Mutating an antibody Fv against a DUF4286 family protein

The target was a DUF4286 family protein from Pseudomonadota: MKFTYVVLTNPTSPEDEAEFNRWYTEQHLKDVLRVPGVVSAQRYKRTEKQRGSGPQQWSYLALYECDAKDPDVVTNGIQERYNTPDMVISPTLAEARYACYFEPITDVVRKPGA

The starting Fv, with its heavy and light chains each numbered sequentially, was: VH: EVQLVESGGGLIQPGGSLRLSCVVSGFKIFNNQMSWIRQAPGKGLEWVSVIFLSGYTKYADSVKGRFTISRDSSQNTLYLQMNSLRAEDTAVYYCARRDTRTMAWGQGTLVTVSS VL: DIQMTQSPSPLSASVGDRVTITCQASQDIDKFLNWYQQKPGKAPKLLIHDASTLEAGVPSRFSGSGSGTDFTFTISSLQPEDIATYYCQQIRGWLVTFGGGTKVEIK

This is the structural model for those sequences.
Amino acid sequence: MKFTYVVLTNPTSPEDEAEFNRWYTEQHLKDVLRVPGVVSAQRYKRTEKQRGSGPQQWSYLALYECDAKDPDVVTNGIQERYNTPDMVISPTLAEARYACYFEPITDVVRKPGA
Amino acid sequence: EVQLVESGGGLIQPGGSLRLSCVVSGFKIFNNQMSWIRQAPGKGLEWVSVIFLSGYTKYADSVKGRFTISRDSSQNTLYLQMNSLRAEDTAVYYCARRDTRTMAWGQGTLVTVSS
Amino acid sequence: DIQMTQSPSPLSASVGDRVTITCQASQDIDKFLNWYQQKPGKAPKLLIHDASTLEAGVPSRFSGSGSGTDFTFTISSLQPEDIATYYCQQIRGWLVTFGGGTKVEIK
Repeated sequence: MKFTYVVLTNPTSPEDEAEFNRWYTEQHLKDVLRVPGVVSAQRYKRTEKQRGSGPQQWSYLALYECDAKDPDVVTNGIQERYNTPDMVISPTLAEARYACYFEPITDVVRKPGA
Repeated sequence: EVQLVESGGGLIQPGGSLRLSCVVSGFKIFNNQMSWIRQAPGKGLEWVSVIFLSGYTKYADSVKGRFTISRDSSQNTLYLQMNSLRAEDTAVYYCARRDTRTMAWGQGTLVTVSS
Repeated sequence: DIQMTQSPSPLSASVGDRVTITCQASQDIDKFLNWYQQKPGKAPKLLIHDASTLEAGVPSRFSGSGSGTDFTFTISSLQPEDIATYYCQQIRGWLVTFGGGTKVEIK
């Protein structure tokens, strides 16, 4: 089955942001891509301009596209690697984070005539 | 400061049950991989059980089906429920937190299984 | 599972002797090997991580070397307070495993 692993994170402080991004981009994405069932990864930074004025808790997003029997394959692979040499976790990663699996309920819908 | 303090050890008859506790401070238990490791008198160190961040658990074959690892984030405490105890379960039981390259250990609690 | 074979077990030496303990892993563990000292009635104390990096406050007479599968722990000049059992531990994967231990005694 196909599903997306959605991860929203922050650095521990503004002073840690540069190292957080270096670690995440140069090391962590590769380590997560080695987990069975993870197919692709992309990182995003929250833009300054937003539609709403509500709280903007998360500065960074990672989207992992996954294909496995079920999400437990990815969960098990991560837990066996997390905070080992196979998946070093930076101290610049804030404890509070959002992580959730979503499955597609539509095909990709595109603008007509594009 | 990181601290791990085990308790709940004692003398118990074969077939009995005992629950070990490990109160931790200096970190949140729910955010860390936690393990029980034991040492029989005059013997080496043996891994017993682990609970991962996800809540999944694994056990040594020698304790599978008899021991249950669990945690309580509100009390910042790790537990080991030990059922159907045997003489070979006699050991000092250590609570440990896994980091990438090292572990932090408690002082241990003695469990003696004897008639 | 990664098996750790530790030798010698036991070891007798005199004060001032150079003591060497070896540990062999059943597969490549890079440098992810720790050395512990355990005195009777006490929890294991970490002396060395990453095969060769001394923990803060550990006397310089203790050293470690090696990578891959073969590792060595050395006490350059044995002191009376070094009487203990020493363990290696691999920490390459999620499942940690230990050598059988080396009890160091004074002759």

All structures and binding outcomes here came from computation, and none from experiment.

The first round tried light R92S, replacing a CDR-L3 arginine that formed a salt bridge with target D86. Predicted binding was reduced relative to the starting design, which remained the reference, meaning the best design so far. The variant could not be placed reliably on the target, perhaps because a short, neutral serine cannot replace that charge pair.

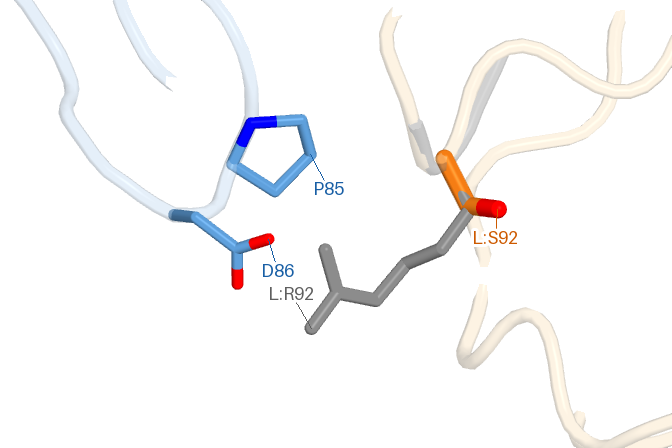
Light R92S is overlaid on the earlier pose, with the old side chain gray, the new one orange, and target P85 and D86 blue. In every panel, a dashed line is a polar contact in that particular model; the discussion ignores those that don't recur across predictions.

Light V96G changed a CDR-L3 valine with no consistent target contact. The result was a predicted loss, with an uncertain binding mode. Direct contacts did not explain this, though glycine may have loosened the loop.

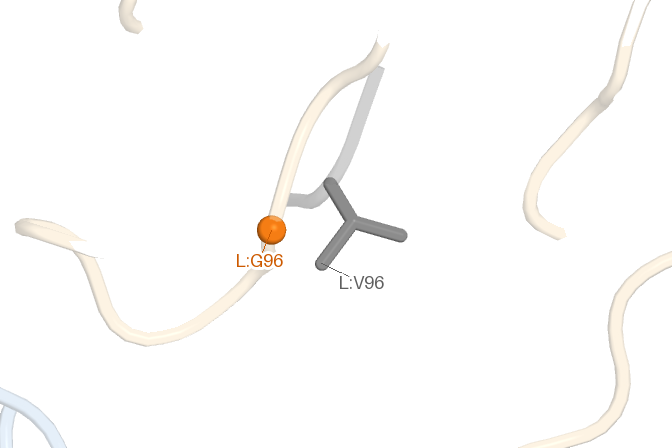
Light V96G is shown with no target residue close enough to draw.

Heavy K28R exchanged a CDR-H1 lysine that lay against target E95. Predicted binding was essentially unchanged, and lysine stayed. Arginine kept the contact and added a salt bridge to E95, whose benefit may have been offset by the cost of desolvating the charges.

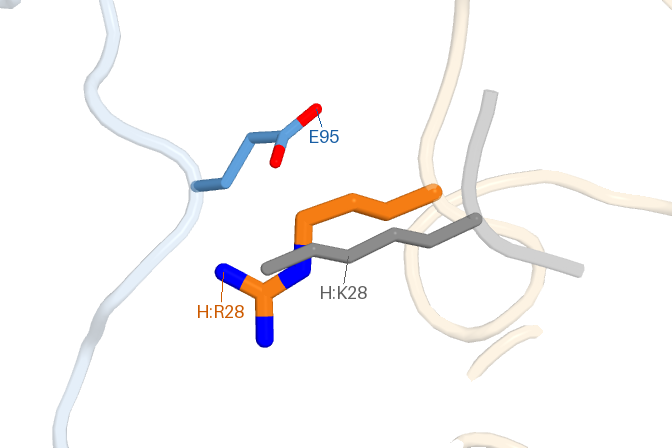
Heavy K28R is shown beside target E95.

Light W94Y altered the CDR-L3 tryptophan resting on E80, in a target helix. The variant was inferior by the score and had no dependable placement. The smaller tyrosine ring probably could not supply the same packing surface.

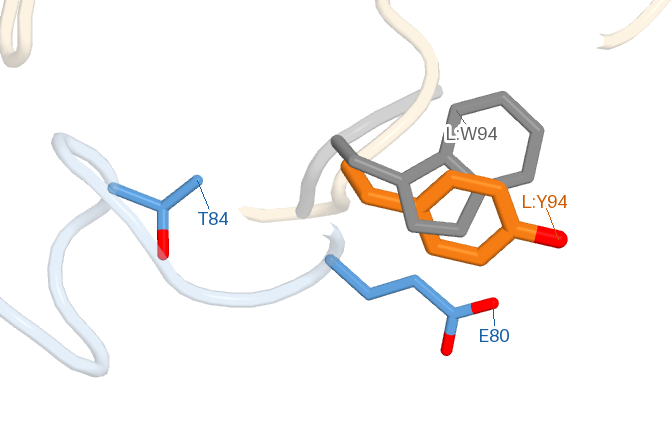
Light W94Y is overlaid on the earlier pose near target E80 and T84.

Heavy Y56N replaced a CDR-H2 tyrosine that packed against target Q79. Predicted binding improved, and this variant became the reference. Asparagine still touched Q79 and now hydrogen bonded to it, suggesting that a compact amide suited this polar helix surface better than a large ring.

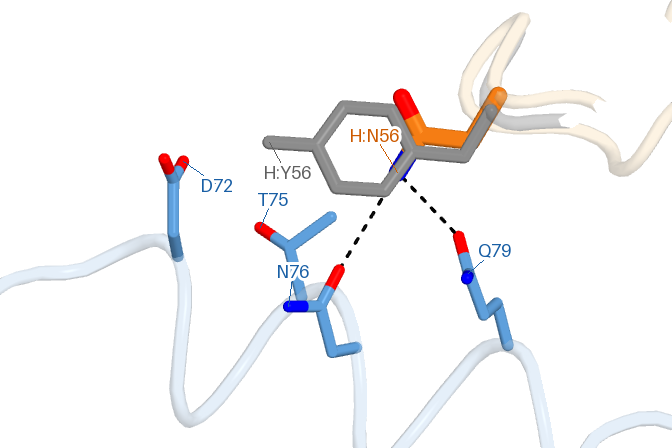
Heavy Y56N is shown with target D72, T75, N76 and Q79.

Heavy F52L changed another CDR-H2 residue lying against target Q79. A large predicted loss followed, leaving no trustworthy model of the complex. Leucine is also hydrophobic, but it lacks the flat face that may have seated phenylalanine against the glutamine.

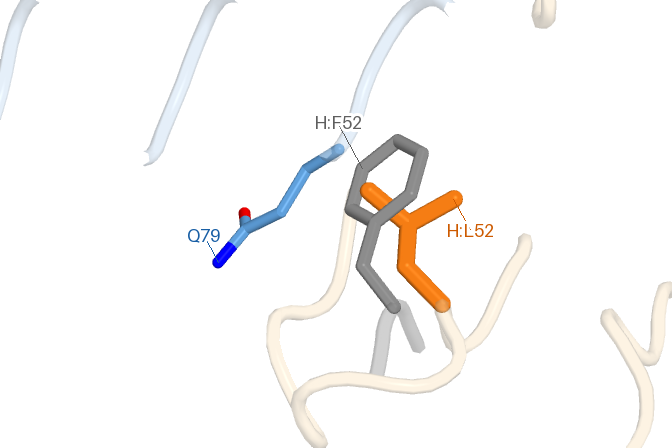
Heavy F52L is shown beside target Q79.

Heavy T100L replaced a CDR-H3 threonine that touched target T84 and V88 and hydrogen bonded to target N83 through both backbone and side chain. It brought a predicted gain and was carried forward. Leucine gave up those bonds but nestled against target N83, T84, P85 and V88. Nearby, heavy D99 gained a hydrogen bond to N83 and light R92 reached P85, while heavy R98 lost its backbone bond to N83 and its packing against T84. Broader nonpolar coverage of this target loop plausibly outweighed the losses.

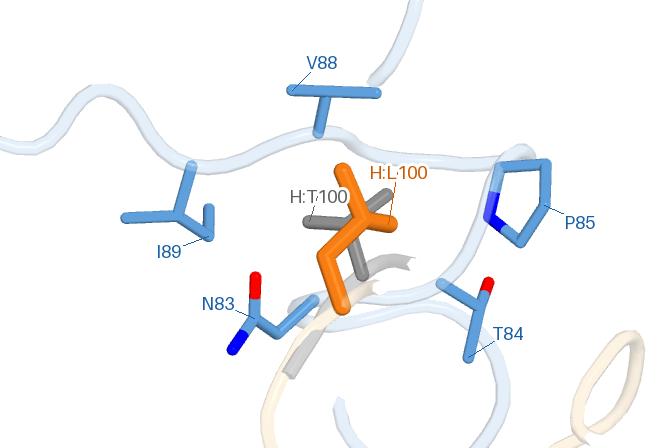
Heavy T100L is shown with target N83, T84, P85, V88 and I89.

The next round combined heavy R98K + light F32Y. The CDR-H3 arginine only grazed target N83 and T84, and the CDR-L1 phenylalanine lay against target P85. The pair was superior by the score, and both entered the reference. Heavy K98 hydrogen bonded to the N83 backbone, light Y32 kept the P85 contact, and heavy D99 lost its bond to N83. Lysine's new bond may have helped, but neither mutation was tested alone.

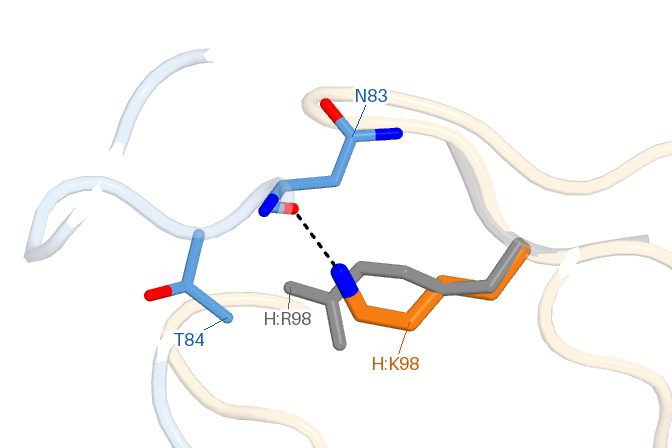
Heavy R98K is shown with target N83 and T84.

Heavy S54T added a methyl group to a CDR-H2 serine that hydrogen bonded to target Q79. Predicted binding was about the same, so serine remained. Threonine preserved the bond and touched target T75, while heavy N56 lost a hydrogen bond it had been making to target N76. These effects may have cancelled.

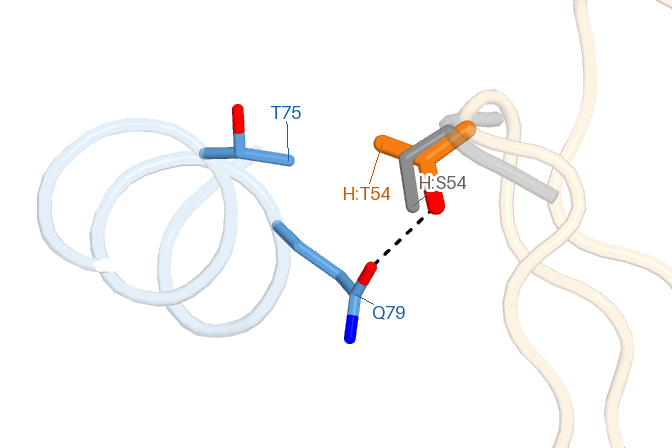
Heavy S54T is shown with target T75 and Q79.

Heavy L100P replaced the leucine spanning target N83, T84, P85 and V88. Predicted binding was sharply reduced. Proline reached only N83, so lost packing was the likely cause, possibly compounded by its constraint on the CDR-H3 backbone.

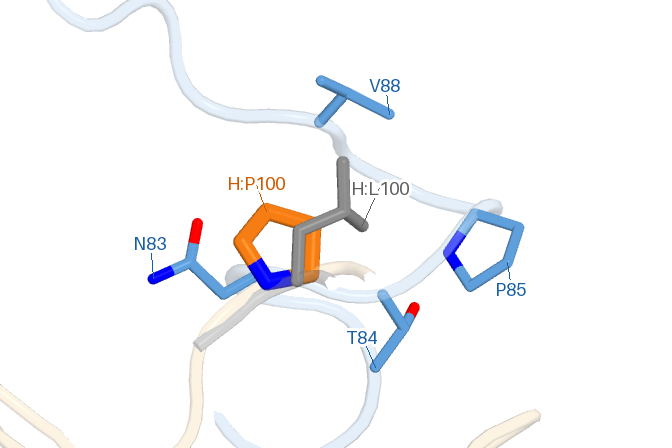
Heavy L100P is shown with target N83, T84, P85 and V88.

Heavy L53F enlarged a CDR-H2 leucine in contact with target Y82. A predicted gain made this the new reference. Phenylalanine retained Y82 and extended to target I78 and Q79, although heavy N31 stopped packing against target E95. The broad ring seemed to fit the partly hydrophobic surface where helix meets loop.

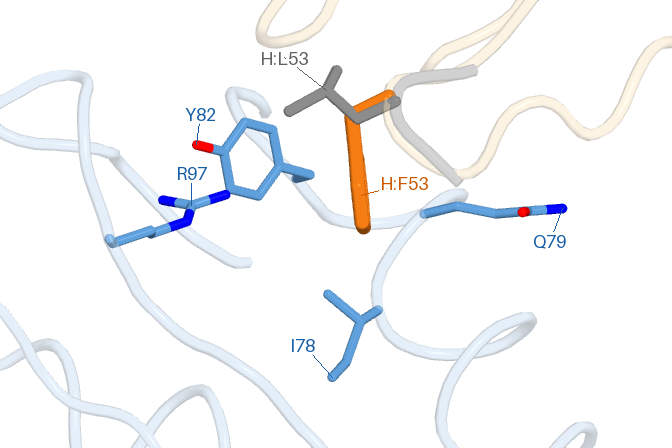
Heavy L53F is shown with target I78, Q79, Y82 and R97.

Heavy F52Y added a hydroxyl to the ring resting on target Q79. This variant was far inferior by the score. Tyrosine still lay against Q79, so the contacts offered no explanation. The site may have lacked room or a bonding partner for the hydroxyl.

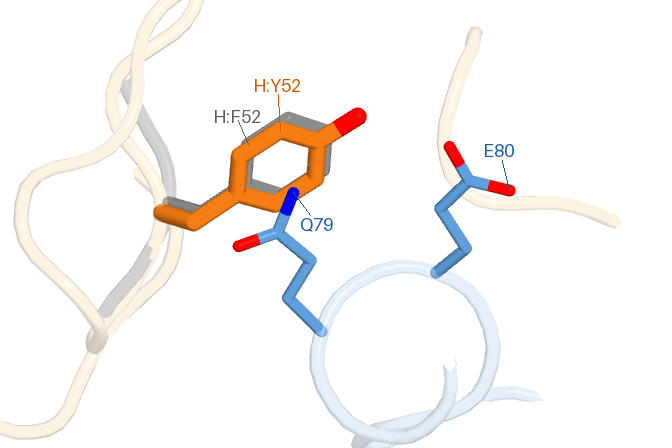
Heavy F52Y is shown with target Q79 and E80.

Heavy D99N neutralized a CDR-H3 aspartate that by now only brushed target N83. There was no clear predicted gain or loss, and aspartate was retained. Asparagine made equally marginal contact, suggesting that the charge mattered little.

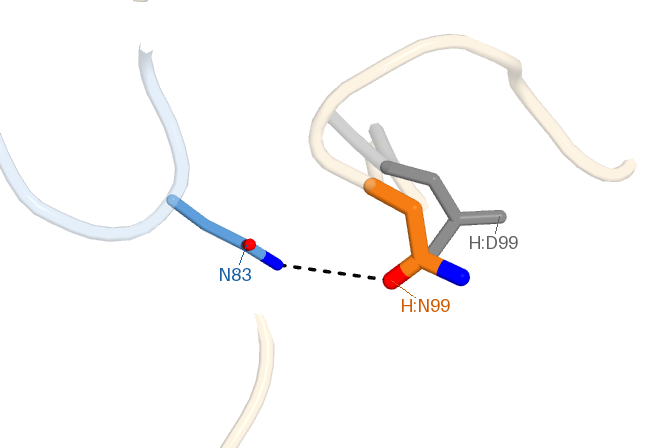
Heavy D99N is shown beside target N83.

Heavy K28V replaced the lysine that touched target E95 and, in this reference, bonded to it through its own backbone. Predicted binding was effectively unchanged, as was the reference. Valine kept both interactions. Together with the arginine result, this implied that side chain identity was secondary here.

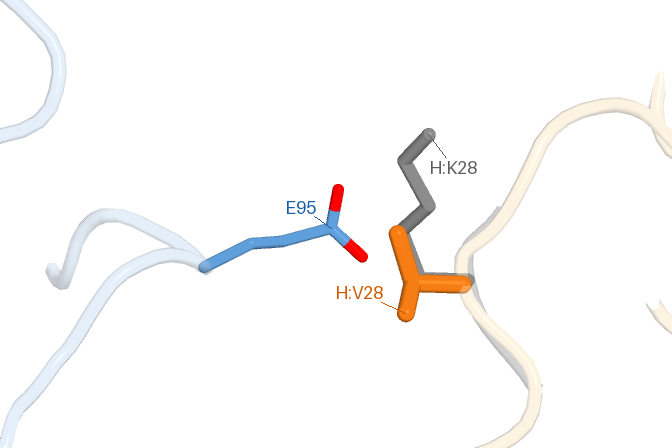
Heavy K28V is shown beside target E95.

Heavy S54A removed the hydroxyl that bonded to target Q79. The predicted loss was large. Alanine touched Q79 without a hydrogen bond, and renewed packing of heavy N31 against target E95 did not compensate. Since threonine had been tolerated, the hydroxyl appeared to be the important feature.

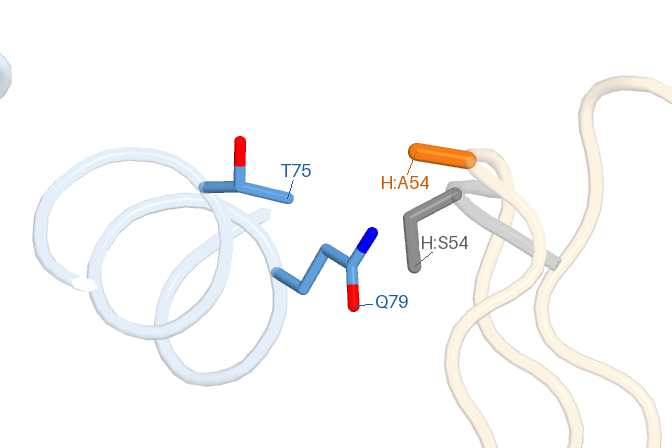
Heavy S54A is shown with target T75 and Q79.

Light Y32R exchanged the tyrosine lying against target P85. Predicted binding was reduced. Arginine also reached P85, so no lost contact accounted for the result, but an aromatic face probably suits a proline ring better than a flexible, charged chain does.

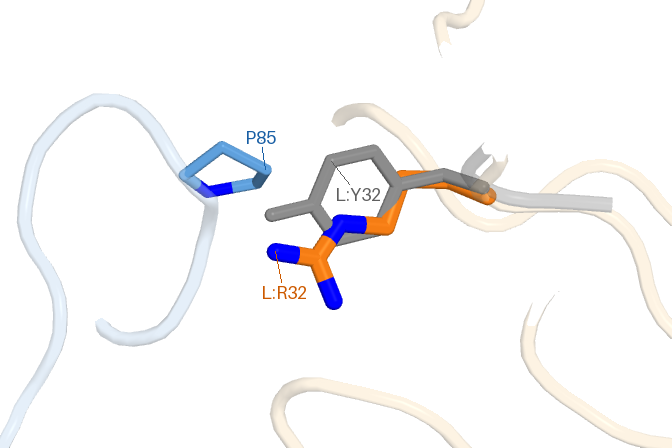
Light Y32R is shown beside target P85.

The best design carried heavy Y56N + heavy T100L + heavy R98K + light F32Y + heavy L53F. Its predicted binding was greatly improved over the start, and its interface was modelled with confidence.

Its sequence was: VH: EVQLVESGGGLIQPGGSLRLSCVVSGFKIFNNQMSWIRQAPGKGLEWVSVIFFSGNTKYADSVKGRFTISRDSSQNTLYLQMNSLRAEDTAVYYCARKDLRTMAWGQGTLVTVSS VL: DIQMTQSPSPLSASVGDRVTITCQASQDIDKYLNWYQQKPGKAPKLLIHDASTLEAGVPSRFSGSGSGTDFTFTISSLQPEDIATYYCQQIRGWLVTFGGGTKVEIK

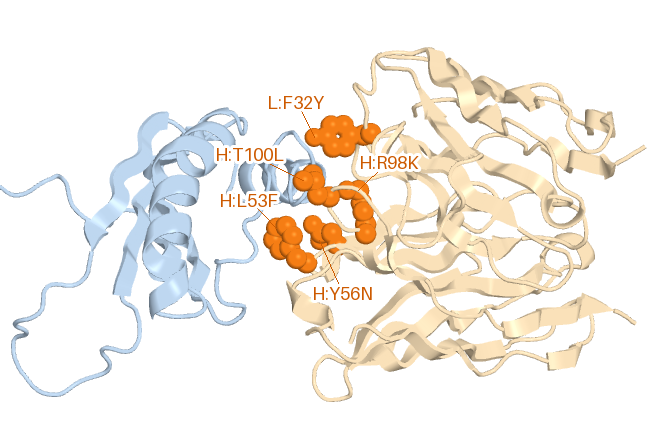
The whole final complex is shown with the target pale blue, the binder pale orange, and side chains that differ from the start as orange spheres.

Along the target helix, the predictions favored a mix of aromatic rings and small polar groups around Q79. They preferred phenylalanine at heavy 52 against Q79, another at heavy 53 spanning I78, Q79 and Y82, a hydroxyl at heavy 54 bonding to Q79, and asparagine at heavy 56 bonding to N76 and Q79. Target E80 was met by light W94 and by a salt bridge from heavy K58, which was never varied.

On the adjoining target loop, they favored leucine at heavy 100 across N83, T84, P85 and V88, an aromatic ring at light 32 against P85, and arginine at light 92 paired with D86. Heavy K98 bonded to the N83 backbone, though its separate contribution was unknown. Heavy 28 and 99 tolerated the substitutions tried.

The predictions argued against leucine or tyrosine at heavy 52, removing the hydroxyl at heavy 54, proline at heavy 100, arginine at light 32, and the smaller replacements tried at light 92, 94 and 96.